# Interface mutations in a minibinder against a glutaredoxin family protein

The target is a glutaredoxin family protein from an Actinomycetales bacterium.

Target sequence: MVDESATQDAAAGEDVRIVLYTREDCHLCDVAFAIVEQVSLETGDEFIAVDIDYYPELRERFSDDVPVLAVDGRLVARWRFTAEMLRAALGRE

Starting binder sequence: QSDRALFRMVLAEFGIPEGLARLKRMYERRLAKYRRERAKYERLVRSGERLSPREERRLGRAKRMVRMFERLIARVEARQRALA

Predicted complex (target, then binder):
Amino acid sequence: MVDESATQDAAAGEDVRIVLYTREDCHLCDVAFAIVEQVSLETGDEFIAVDIDYYPELRERFSDDVPVLAVDGRLVARWRFTAEMLRAALGRE
Amino acid sequence: QSDRALFRMVLAEFGIPEGLARLKRMYERRLAKYRRERAKYERLVRSGERLSPREERRLGRAKRMVRMFERLIARVEARQRALA
């Protein structure tokens, strides 16, 4: 039998190092998307973007803070960050 | 470390298949918005209009966001296939 546990962990995003918390109609979020996509393509590290307004718990926590960048399960920046900061958090200085 | 639980909640609260479906719907909504913005400016150009520098930047951004969300959707779809 194929190891379905590893496949389900990957489907759940366990292998995704970068999470970007965003909302619609957010200029800083659009800037953050460009930075995250650029670094993701350069390093091969995948990202997931989450619209906080779809989840009351995320809206409550992050409403004044988007965009929020998380790497490897840690919140590393909010509002503004650079490609250099993201590379450093990924260990690619 | 502790914030990984929030991410797992996003994808796993109602089971992984439903979490992926919701994520895909979020991306499809964003994709549709940027496709409409792209189409708006492309129609102006086809009608002979000259875009302002701001409008050119908005069109460029819309094109990039379309490509990005198309890739994000494809990755969600690949994850959905891996579960099936």

Every structure and effect below is a computed prediction, with no laboratory measurement behind it.

## Helix 1 and the charged contacts of helices 2 and 3

L11M, in binder helix 1, leaves predicted binding unchanged. Leucine and methionine both rest against Ala12 in a target loop, so a flexible nonpolar side chain seems to serve as well as a branched one. The starting design remains the running best.

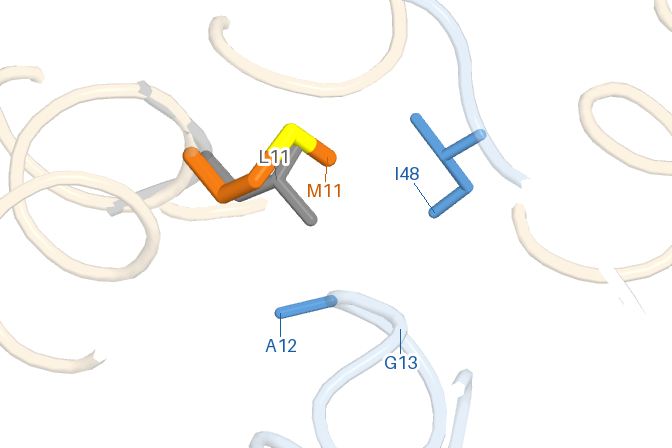
L11M beside target Ala12, Gly13 and Ile48, with the old side chain in gray, the new one in orange and target residues in blue. In every panel, a dashed line is a polar contact in that particular model; only those that persist from model to model count as bonds in the text.

R29K, in helix 2, is predicted to be harmless but brings no gain, and is not kept. Lysine retains the positive charge and the salt bridge to target Glu24, and also lies against that residue. Elsewhere, binder Arg8 loses its salt bridge to target Glu14 at no evident cost.

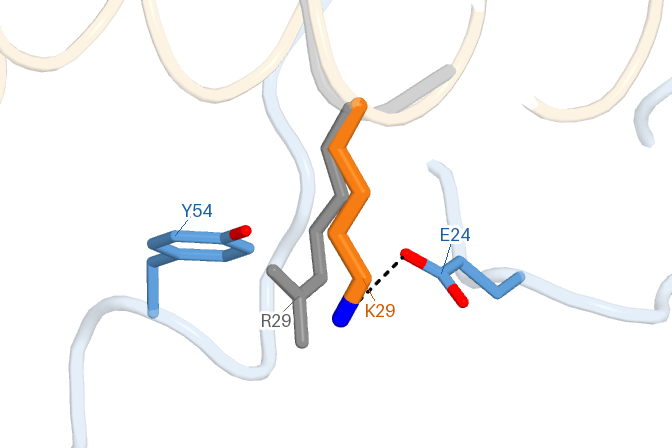
R29K with target Glu24 and Tyr54.

R30E, one position further along helix 2, greatly reduces predicted binding and is discarded. Binder Arg30 lies against target Glu24, whereas the variant adopts a different pose, with its glutamate touching target Val50 and Tyr55 and hydrogen-bonding to the tyrosine. A negative charge probably sits poorly near the target's acidic Glu24, Asp25 and Asp30.

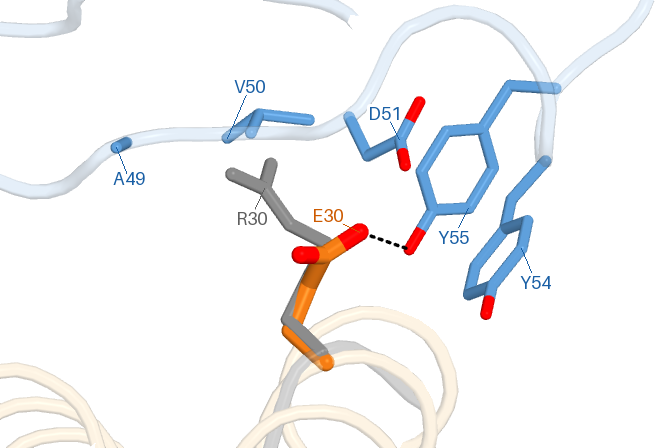
R30E near target Val50, Asp51, Tyr54 and Tyr55, with the old binder overlaid on the new pose.

With R61K, in helix 3, the design is about as likely to bind, by the model. Lysine reproduces both the packing and the salt bridge with target Asp30, which suggests that either positive side chain suits this site. The running best keeps its arginine.

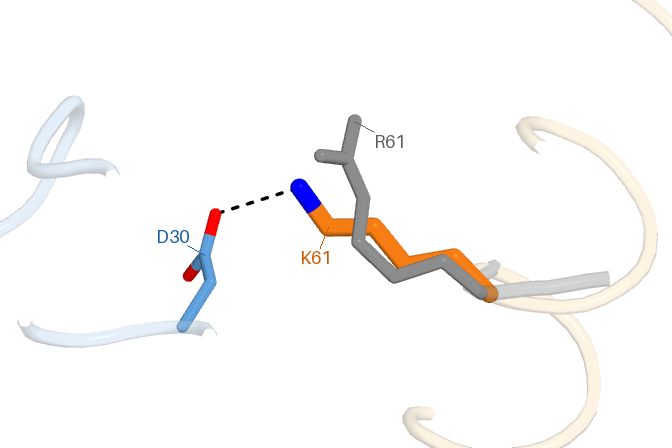
R61K with target Asp30.

## Nonpolar contacts of helix 1 and the tip of helix 3

M9F, in helix 1, is predicted to be neutral and is not carried forward. Methionine touches target Glu57 and Leu58, while the phenylalanine ring keeps Glu57 and exchanges Leu58 for Tyr55. One nonpolar contact apparently stands in for another.

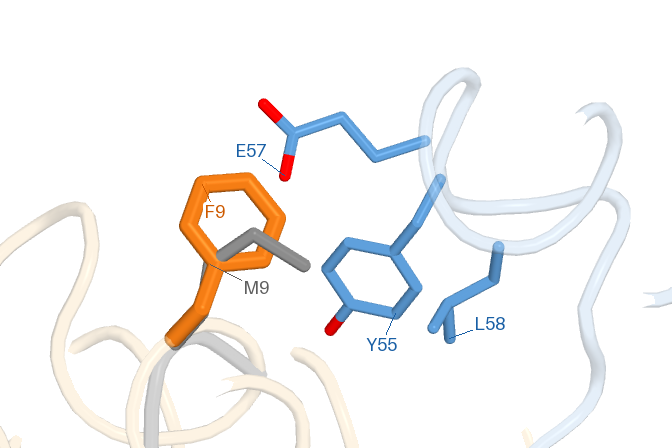
M9F with target Tyr55, Glu57 and Leu58.

L11F also leaves predicted binding where it was. The larger side chain keeps the contact with target Ala12 and reaches Ile48 on a target strand, while binder Phe7 gains a contact with target Glu14. The extra packing brings no clear advantage, and leucine stays.

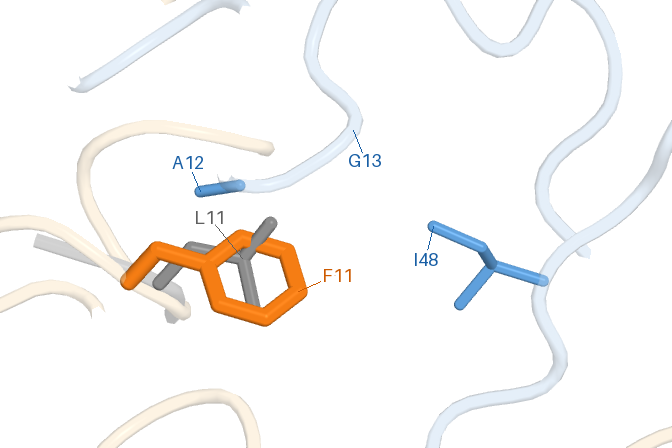
L11F with target Ala12, Gly13 and Ile48.

L83Y, at the end of helix 3, is predicted to be harmless, without displacing the running best. Tyrosine preserves leucine's contact with target Ala11 and extends to Gln8, near the target's N terminus. Binder Arg22 meanwhile loses its hydrogen bond to the backbone of target Tyr54.

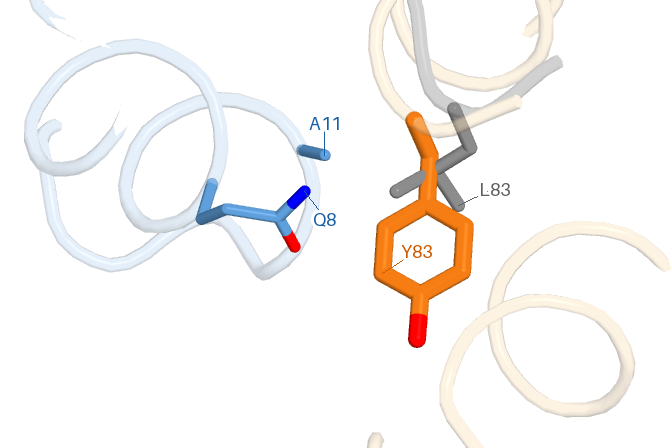
L83Y with target Gln8 and Ala11.

Predicted binding is likewise unchanged by L83F, which is set aside. Phenylalanine only grazes target Ala11, against which leucine rested. Since neither more nor less contact changes the outcome, this end of the binder probably contributes little.

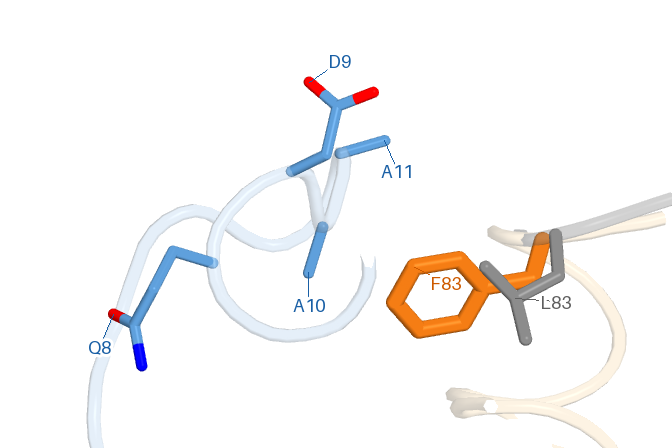
L83F with target Gln8, Asp9, Ala10 and Ala11.

## Arginines of helix 2

R22I is predicted to be very harmful and is rejected. Binder Arg22 lies against target Tyr55 and hydrogen-bonds to the backbone of target Tyr54. The variant cannot be placed reliably on the target, so its contacts are unknown. Isoleucine is short, branched and unable to make side-chain hydrogen bonds. Because L83Y loses the Tyr54 bond without penalty, arginine's reach, charge or packing may matter more than that one bond.

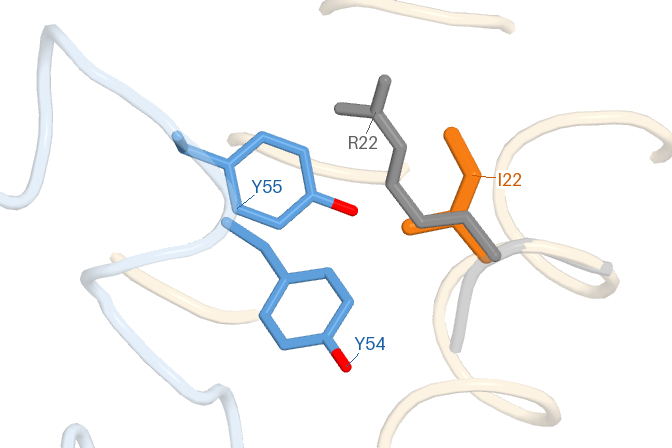
R22I near target Tyr54 and Tyr55, with the variant overlaid on the earlier design's pose.

R30G makes the design less likely to bind, by the model, so arginine is retained. Glycine gives up the contact with target Glu24 and finds no lasting replacement. Binder Arg29 leaves its salt bridge with Glu24 for target Tyr54, and binder Phe69 loses target Phe33. Together with R30E, this suggests that arginine itself is useful here, beyond avoiding a negative charge. Glycine may also loosen the helix.

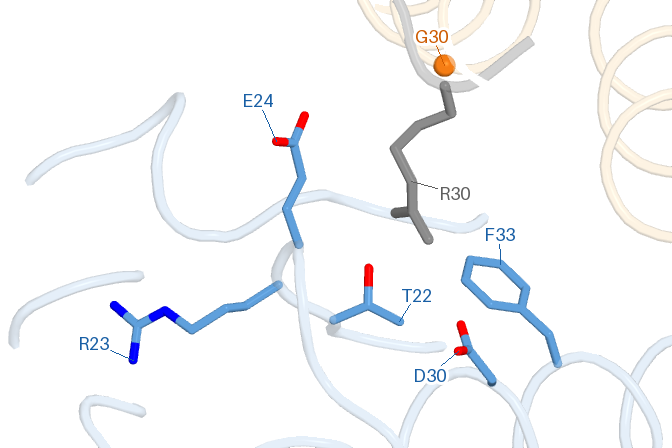
R30G with target Thr22, Arg23, Glu24, Asp30 and Phe33.

## Helix 1 and the target loops

L11I has no appreciable effect on predicted binding and is not kept. Isoleucine meets target Ala12 just as leucine does. With methionine and phenylalanine also tolerated, binder position 11 appears to accept a range of nonpolar shapes.

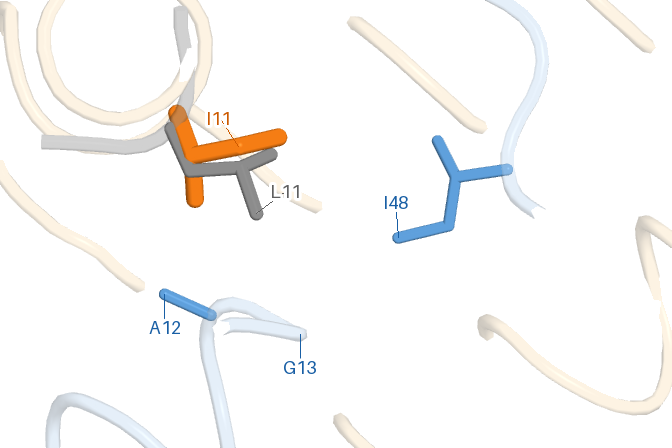
L11I with target Ala12, Gly13 and Ile48.

D3P, at the start of helix 1, is predicted to be harmless, though not helpful, and aspartate stays. Proline loses the backbone hydrogen bond to target Gly73 but still touches Gly73 and Leu75, adding a contact with target Arg74 and a backbone hydrogen bond to target Tyr21. Elsewhere, the backbone of binder Gln1 bonds to target Arg61, and binder Met26 trades target Tyr55 for Val50. Proline is often tolerated in a helix's first turn, which may apply here.

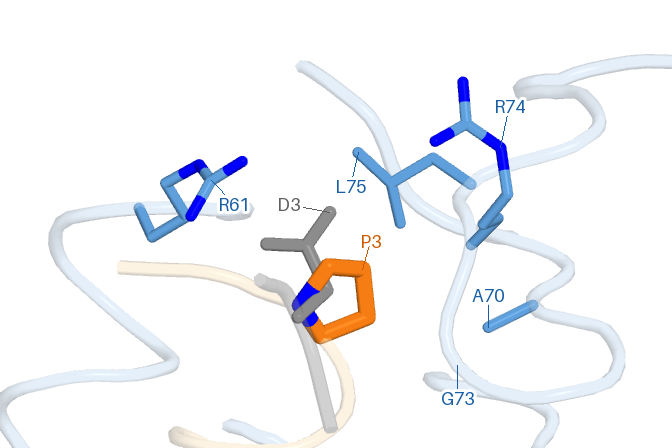
D3P with target Arg61, Gly73, Arg74 and Leu75.

R4I leaves the design about as likely to bind, by the model. Arginine's salt bridge to target Glu14 gives way to an isoleucine contact with target Gly73, and binder Phe7 loses touch with target Gly13. That salt bridge seems dispensable. The starting design is still the running best.

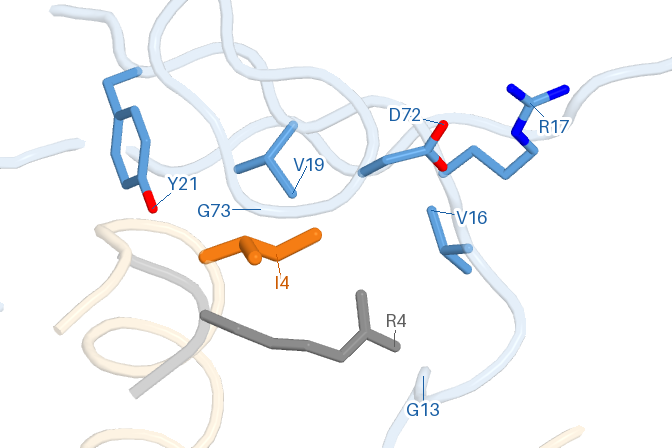
R4I with target Gly13, Arg17, Asp72 and Gly73.

## Packing along helices 3 and 1

M65F, in helix 3, improves predicted binding and becomes the running best. Methionine rests on target Phe33, whereas phenylalanine covers Asp30 and Ala34, one turn apart on the same target helix. The flat ring may fit well over the small alanine. Helix 1 contacts change too: binder Phe7 leaves target Gly13 and Ile48 for Arg17, Ala70 and Asp72, and binder Arg8 loses its salt bridge to target Glu14. The gain may therefore not be purely local.

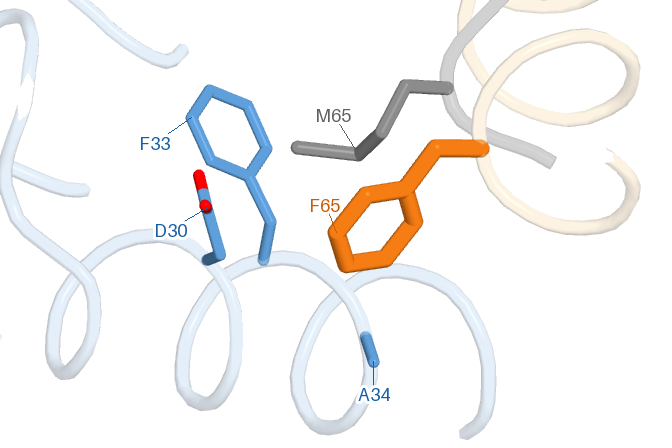
M65F with target Asp30, Phe33 and Ala34.

M68F, added one helical turn from the new Phe65, reduces predicted binding and is dropped. Both methionine and phenylalanine contact target Phe33 and Glu37, so the local contacts do not explain the result. Further away, binder Phe14 loses target Val50 and Tyr55, while binder Val10 gains target Ile48 and binder Arg29 gains target Tyr54. A rigid ring here may shift how the binder sits.

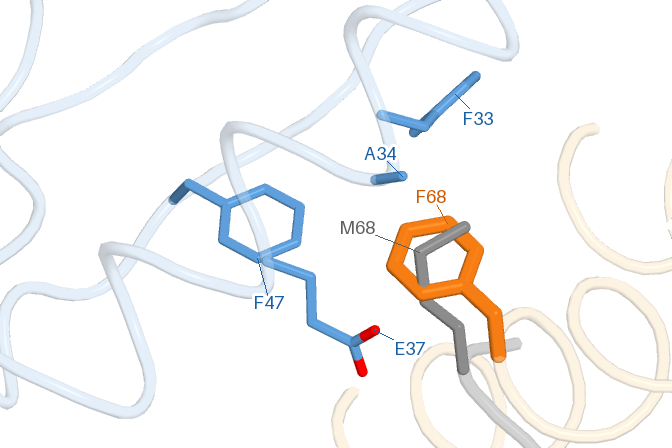
M68F with target Phe33, Ala34, Glu37 and Phe47.

F14L, in helix 1, is predicted to be helpful and joins M65F in the running best. Phenylalanine contacts target Ile48, Val50 and Tyr55, while leucine keeps Ile48 and turns to Gly13 and Val16. Binder Val10 and Leu11 now also reach Ile48, as binder Leu23 leaves it, and binder Arg22 exchanges a hydrogen bond to target Tyr55 for packing against it. The smaller side chain plausibly lets helix 1 settle around Ile48.

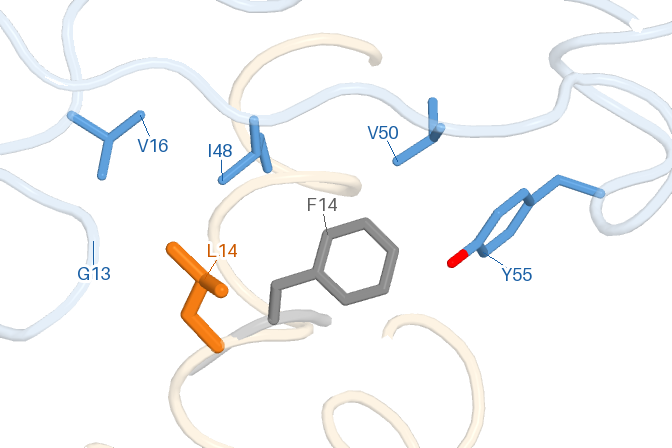
F14L with target Gly13, Val16, Ile48, Val50 and Tyr55.

On this background, M9L leaves predicted binding unchanged and is not adopted. Methionine touches target Tyr55 and Leu58, and leucine keeps only Tyr55. As with M9F, losing the Leu58 contact from this position carries no apparent cost.

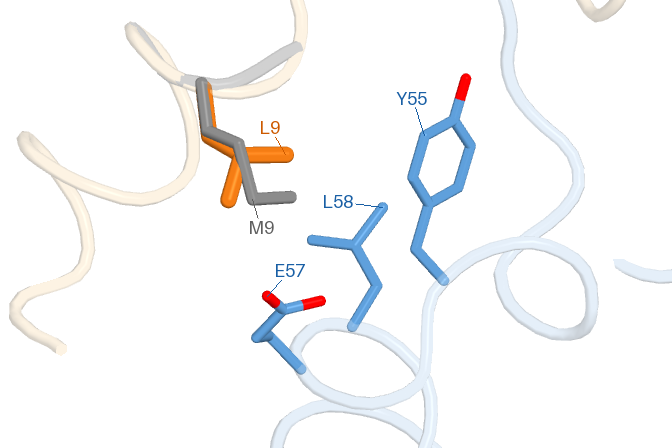
M9L with target Tyr55, Glu57 and Leu58.

## The whole interface

The overall best design is M65F/F14L. Its predicted binding is greatly improved over the start, and its interface is modelled with confidence.

Final binder sequence: QSDRALFRMVLAELGIPEGLARLKRMYERRLAKYRRERAKYERLVRSGERLSPREERRLGRAKRFVRMFERLIARVEARQRALA

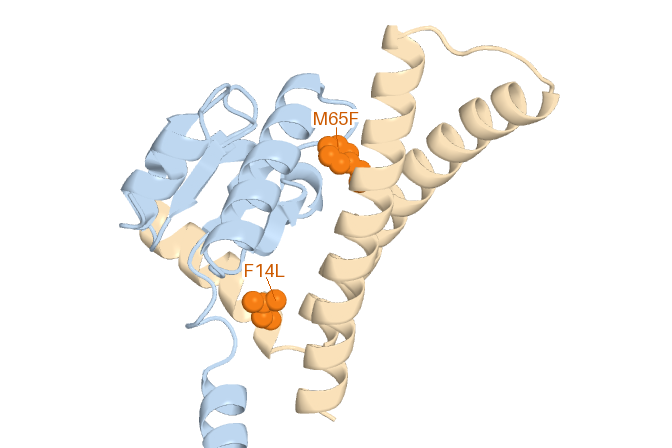
The final complex, with the target in pale blue, the binder in pale orange and the side chains changed by M65F/F14L as orange spheres.

The predictions favor a binder with two nonpolar patches. On helix 1, Leu6, Phe7, Val10, Leu11 and Leu14 cover a target surface that includes Val16, Val19, Ile48, Val50 and Leu58, with leucine preferred to phenylalanine at position 14. On helix 3, Phe65, Met68 and Phe69 lie along the target helix around Phe33 and Ala34. Phenylalanine is favored over methionine at 65, but with that ring in place the reverse holds at 68. Binder positions 6, 7, 10 and 69 are untested, so their role rests on modelled contacts alone.

The predictions also favor arginine at binder positions 22 and 30. In the final model, Arg22 lies against target Tyr54 and Tyr55, while Arg30 hydrogen-bonds to target Thr22 and the Arg23 backbone and touches Phe33. Binder positions 29 and 61 pair with target Glu24 and Asp30, respectively, and accept either arginine or lysine. Positions 3, 4, 9, 11 and 83 tolerate the replacements tried without benefit. The choices to avoid, by the model, are isoleucine at 22 and glutamate at 30 above all, followed by glycine at 30 and phenylalanine at 68.